Sequence changes in a minibinder against a DUF7674 domain-containing protein

The target is the DUF7674 domain-containing protein from Gammaproteobacteria, and the binder is a minibinder.

Target sequence: MISGKEALNEILTLFPQLSEEVEEDEGLLHLQIGTFSHLAQSFIDSGNSGEFSKVCSLFVKLFPSADSDLENALNVSFLEHLDFIDGKCNKSWAYEAMPREMRKAWDEMEEYNAKIHGPR

Starting binder sequence: MPREKLERKLRKFRWLQRRVRRYGKELARLLKEKGYGKDDKRWLRAQKRYNAFKELEREVLPRIKELLEKVEEEEEEE

Every structure and every verdict on binding below is computed, a prediction read from a modelled interface and not a measurement.

Upon R8Y, a change on helix 1 of the starting design, which serves as the first parent, the complex with the target is predicted to form far less readily. In the parent, R8 rests against the target's E21 and forms a salt bridge with E24. The variant yields no pose reliable enough to assign contacts to Y8. A likely reason is charge: tyrosine cannot replace arginine's positive charge beside these acidic residues. The parent stays in place.

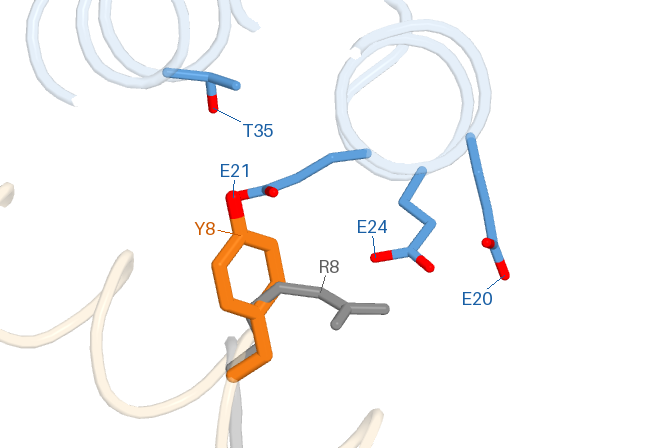
Close-up of R8Y laid onto the parent's pose, with the old side chain in gray, the new one in orange and the target's E20, E21, E24 and T35 in blue. Only one of the repeated predictions is pictured each time, with dashes for its possible hydrogen bonds; a bond that most other predictions lack is treated as absent in the text.

Due to K12S, also on helix 1, the predicted interaction is severely undermined. The parent's K12 makes salt bridges with the target's E21 and D25, hydrogen-bonds to T35 and touches E21 and L31. S12 keeps only the contact with L31, and the binder's K9 loses its hydrogen bond to the backbone of E24. Serine is short and uncharged, which probably explains the lost salt bridges. The parent is unchanged.

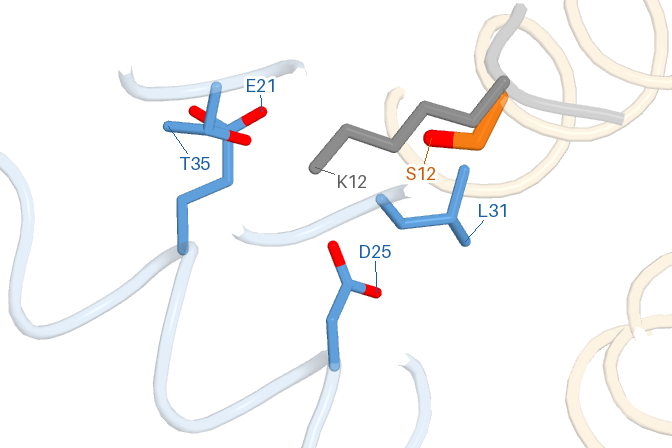
Close-up of K12S, with the target's E21, D25, L31 and T35.

With L30S in place, near the end of helix 1, predicted binding falls sharply. L30 lies against the target's I116 in the parent, one nonpolar side chain against another. The model gives no dependable placement for S30, so its contacts cannot be described. The small, polar serine plausibly suits this greasy spot poorly. L30 is retained.

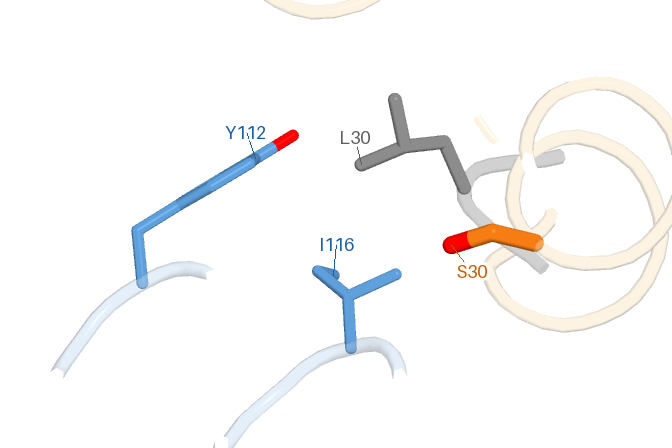
Close-up of L30S laid onto the parent's pose, with the target's Y112 and I116.

The variant R63N, on helix 2, brings parity in predicted affinity. The parent's R63 hydrogen-bonds to the backbone of the target's E26 and touches L28, whereas N63 holds no lasting contact. Elsewhere, the binder's R42 gains contact with Y112 as L30 loses I116. The contacts at position 63 therefore seem dispensable here, perhaps because of the gain at R42. The change is not carried forward.

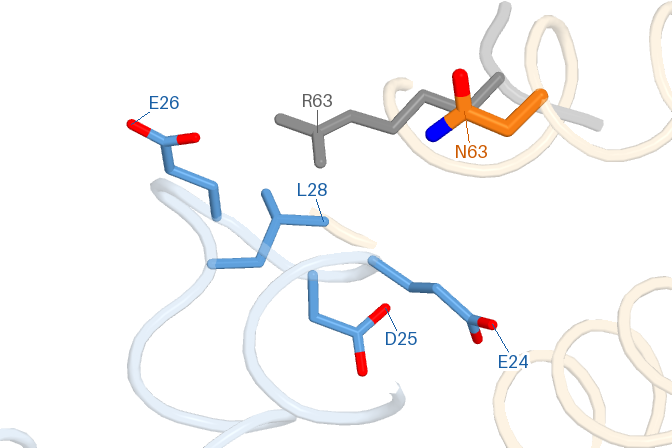
Close-up of R63N, with the target's E24, D25, E26 and L28.

The way I see it, R49M, on helix 2, is a large predicted loss for binding. R49 hydrogen-bonds to the target's N72 and lies against V76. M49 touches both residues but has no hydrogen bond, and the binder's E26 loses its contact with Y112, though not necessarily its hydrogen bond there. Methionine's nonpolar side chain probably cannot satisfy the polar N72. The parent keeps R49.

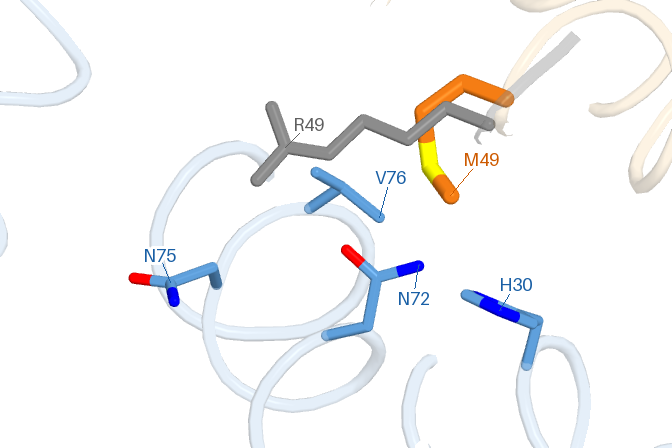
Close-up of R49M, with the target's H30, N72, N75 and V76.

Upon K9R, on helix 1, the complex is predicted to form less readily. The direct contacts are the same before and after: a hydrogen bond to the backbone of the target's E24 and a salt bridge with D25. The recorded differences lie at neighbouring binder residues, where K5 loses its contact with E24 and K12 its contact with L31. Arginine's larger size may disturb these neighbours, although the positive charge is preserved. K9 remains in the parent.

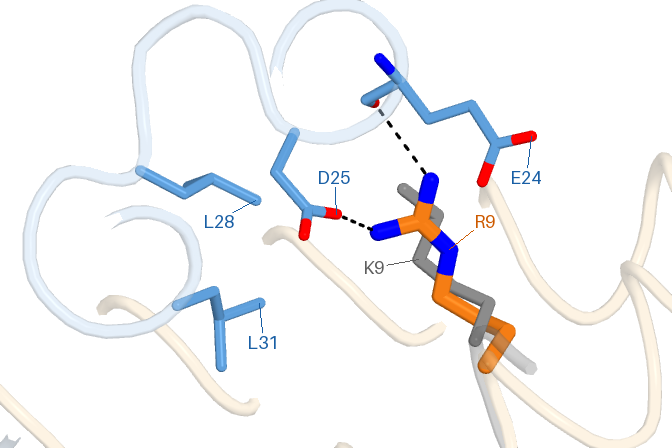
Close-up of K9R, with the target's E24, D25, L28 and L31.

Due to K48Y, on helix 2, the predicted interaction is essentially undisturbed. K48 hydrogen-bonds to the target's S68; Y48 instead hydrogen-bonds to D69 and touches N72. The binder's E26 also gains a hydrogen bond to H117, while L30 loses I116. Tyrosine has a polar hydroxyl, so it can plausibly exchange one polar partner for another. The parent still carries K48.

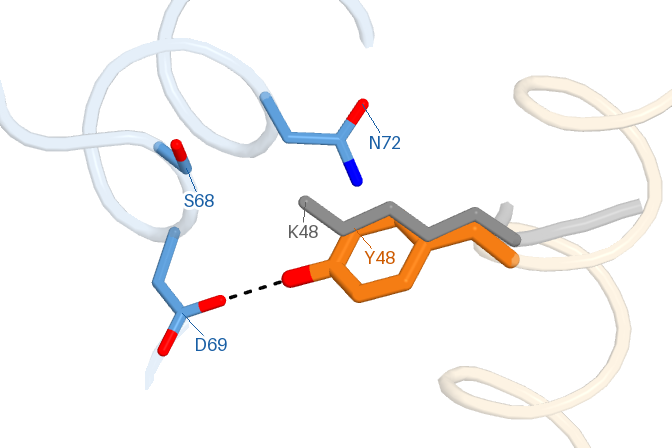
Close-up of K48Y, with the target's S68, D69 and N72.

With K12L in place, a second change at this helix 1 position, predicted binding falls sharply. The parent's lysine has its salt bridges with the target's E21 and D25 and its hydrogen bond to T35, while the model offers no trustworthy contacts for L12. Leucine is closer to lysine in bulk than serine is, yet it too lacks the charge, which is the likely common fault of K12S and K12L. K12 stays.

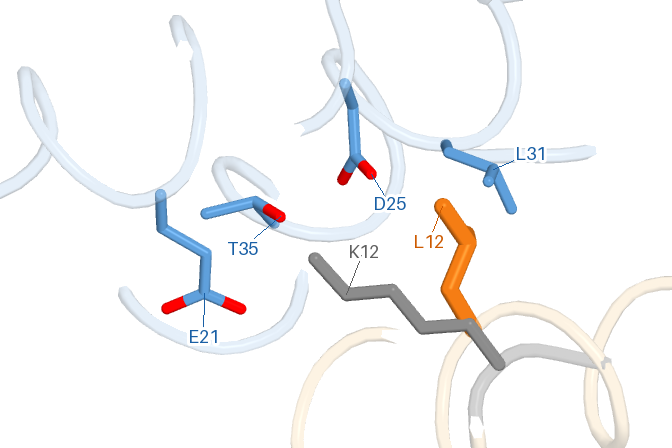
Close-up of K12L laid onto the parent's pose, with the target's E21, D25, L31 and T35.

The variant W15F, on helix 1, gives parity in predicted affinity. W15 touches the target's L31, S77 and H81 and hydrogen-bonds to H81. F15 keeps only the contacts with L31 and H81, but the binder's R19 gains a hydrogen bond to H81, and R42 and R45 both reach Y112. A smaller aromatic ring appears sufficient, perhaps with help from those gains. The parent retains W15.

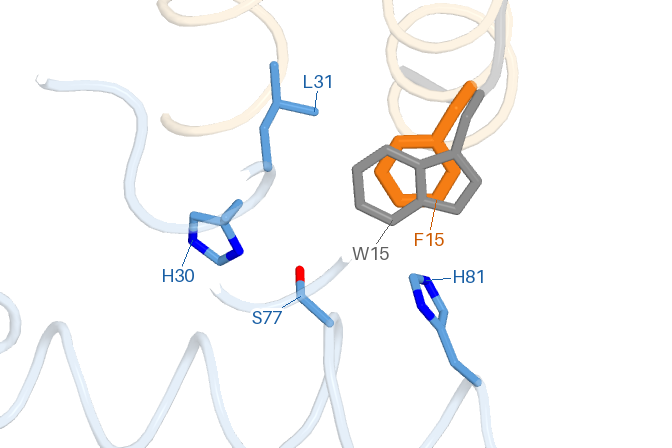
Close-up of W15F, with the target's H30, L31, S77 and H81.

The way I see it, L16N, the change next along helix 1, is a large predicted loss for binding. L16 rests against the target's L31; N16 loses that contact and only grazes H81. The binder's W15 also loses both its contact with L31 and its hydrogen bond to H81, and K9 loses its hydrogen bond to the backbone of E24. Polar asparagine is probably a poor partner for the nonpolar L31. L16 is kept.

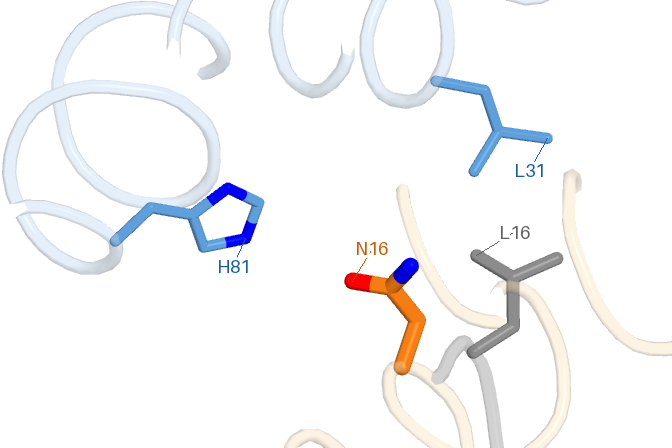
Close-up of L16N, with the target's L31 and H81.

Upon K25L, on helix 1, the complex is predicted to form more readily. Neither K25 nor L25 makes a lasting contact with the target, and the only recorded difference is that the binder's L30 loses I116. The contacts do not explain this result. K25L is carried forward, and the design containing it becomes the parent.

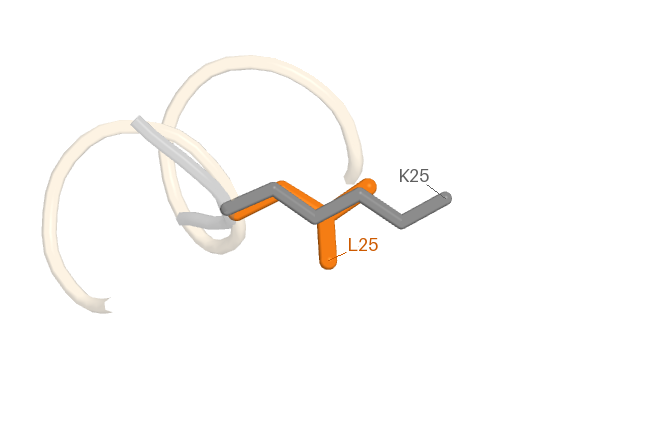
Close-up of K25L, with no target residue close enough to be drawn.

Due to R42Y, on helix 2 of the new parent, the predicted interaction is undermined. R42 sits near the target's K115, a residue of like charge, and Y42 instead touches Y112. Around it, the binder's R19 gains contact with E80, E26 a hydrogen bond to H117, and K48 contact with N72. Against this, L16 loses L31, Y23 loses V76, and R49 loses its hydrogen bond to N72. These distant losses may outweigh the gains, but the local contacts alone do not account for the result. The parent keeps R42.

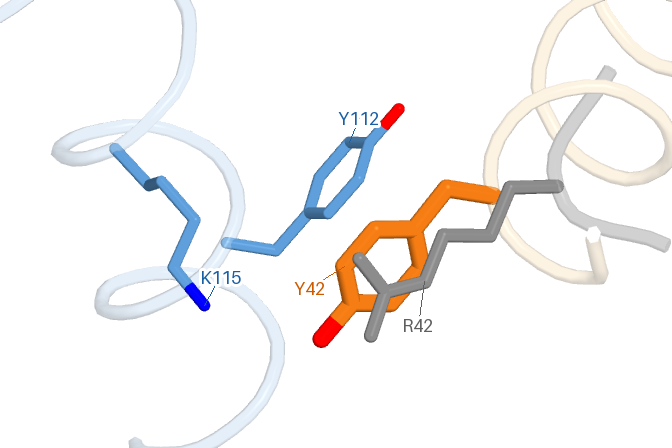
Close-up of R42Y, with the target's Y112 and K115.

With R19K in place, on helix 1, predicted binding rises. In the current parent, R19 hydrogen-bonds to the backbone of the target's V76 and forms a salt bridge with E80. K19 preserves both and adds contact with H81, while the binder's R22 gains contact with E80. Lysine retains the positive charge that E80 favors, and the added contacts may supply the improvement. R19K joins K25L in the parent.

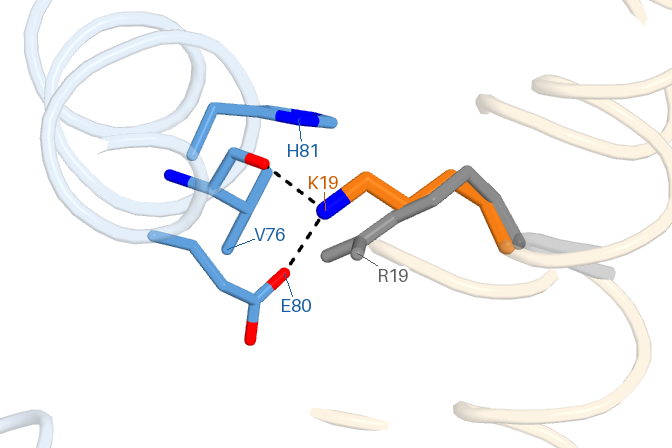
Close-up of R19K, with the target's V76, E80 and H81.

The variant R22K, on helix 1, leaves predicted affinity at parity. Both R22 and K22 touch the target's E80 and H117 and form a salt bridge with E80. The binder's E26 gains a hydrogen bond to H117, without a clear benefit. The shared positive charge probably makes the two side chains interchangeable here. The parent is unaltered.

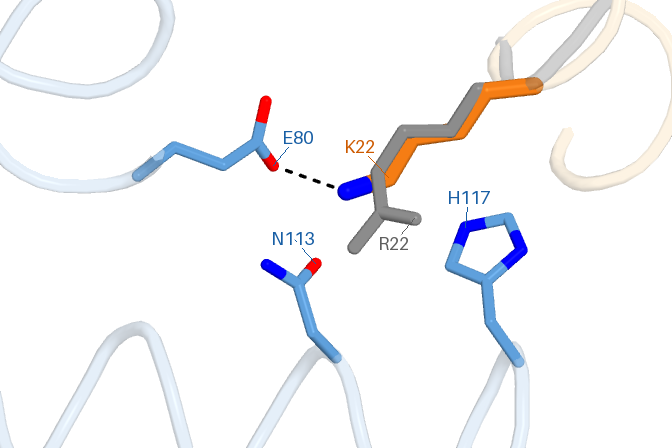
Close-up of R22K, with the target's E80, N113 and H117.

The way I see it, R22H, at the same position, is a predicted non-event for binding. H22 replaces the parent's salt bridge with hydrogen bonds to the target's E80 and H117, and still lies against H117. Like lysine, histidine is a polar side chain that keeps both partners, which may be all this position needs. R22 remains.

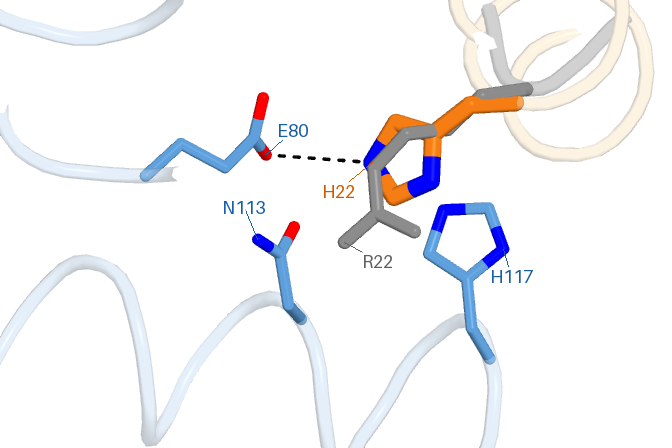
Close-up of R22H, with the target's E80, N113 and H117.

Upon E26Y, on helix 1, the complex is predicted to form far less readily. E26 hydrogen-bonds to the target's Y112 and touches Y112 and I116; Y26 keeps only I116. Among the other binder residues, Y23 gains Y112 and I116 but loses V76, R29 gains a hydrogen bond to the backbone of K115, R22 loses contact with E80, and R42 loses Y112. Losing glutamate's charge and its polar link to Y112 is a plausible cause. E26 stays in the parent.

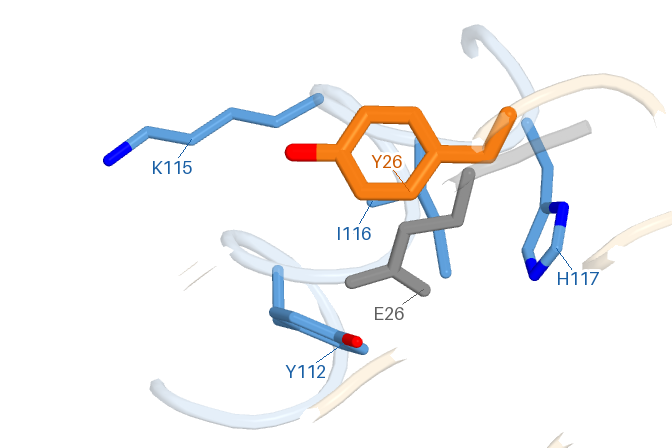
Close-up of E26Y, with the target's Y112, K115, I116 and H117.

Due to L56E, on helix 2, the predicted interaction is reinforced. L56 touches the target's L28 and H30. E56 keeps both contacts and adds hydrogen bonds to the backbone of L29, H30 and L31. Elsewhere, the binder's E26 gains a hydrogen bond to H117 and K48 a salt bridge with D69. Glutamate can accept hydrogen bonds where leucine cannot, which probably helps. L56E is carried forward.

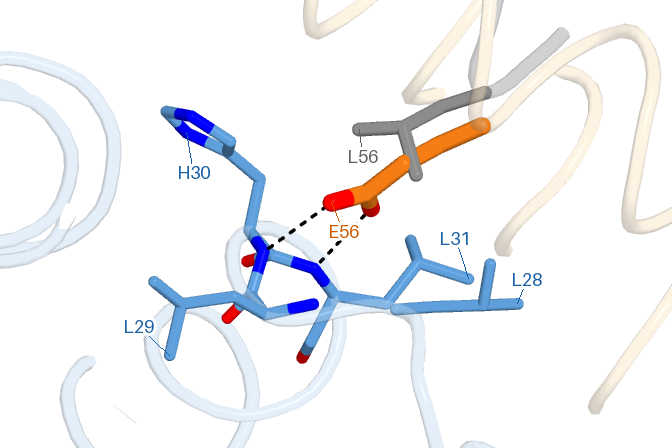
Close-up of L56E, with the target's L28, L29, H30 and L31.

The best design overall is therefore the start with K25L, R19K and L56E, and it is predicted to bind far better than the start.

Final binder sequence: MPREKLERKLRKFRWLQRKVRRYGLELARLLKEKGYGKDDKRWLRAQKRYNAFKEEEREVLPRIKELLEKVEEEEEEE

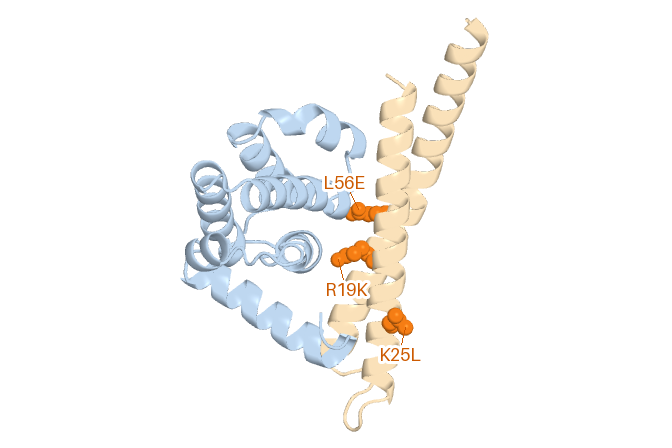
The whole final complex, with the target in pale blue, the binder in pale orange and the side chains that differ from the start as orange spheres.

For this target, the predictions favor a binder whose helix 1 meets the acidic stretch E20, E21, E24 and D25 with positive side chains. R8 and K12 appear to need their charge, and at position 9 lysine is preferred to arginine. Next to them, position 16 favors a nonpolar side chain against L31, while position 15 accepts either tryptophan or phenylalanine. Further along the helix, position 19 favors lysine near E80 and H81, position 22 tolerates several polar side chains that reach E80 and H117, and glutamate is preferred to tyrosine at position 26, by Y112. Leucine is preferred to serine at position 30, though its contact with I116 cannot be the whole reason, since that contact also disappears in variants that hold level or improve.

On helix 2, position 49 favors arginine, which can hydrogen-bond to N72, and position 56 favors glutamate, which reaches the backbone from L29 to L31. Positions 48 and 63 are more forgiving, and arginine is preferred to tyrosine at 42 for reasons that remain unclear. The benefit of leucine at 25 is equally unexplained. What the predictions advise against is removing positive charge beside the acidic stretch, placing a small polar side chain where leucine meets L31 or I116, and giving up the polar partners of N72 and Y112.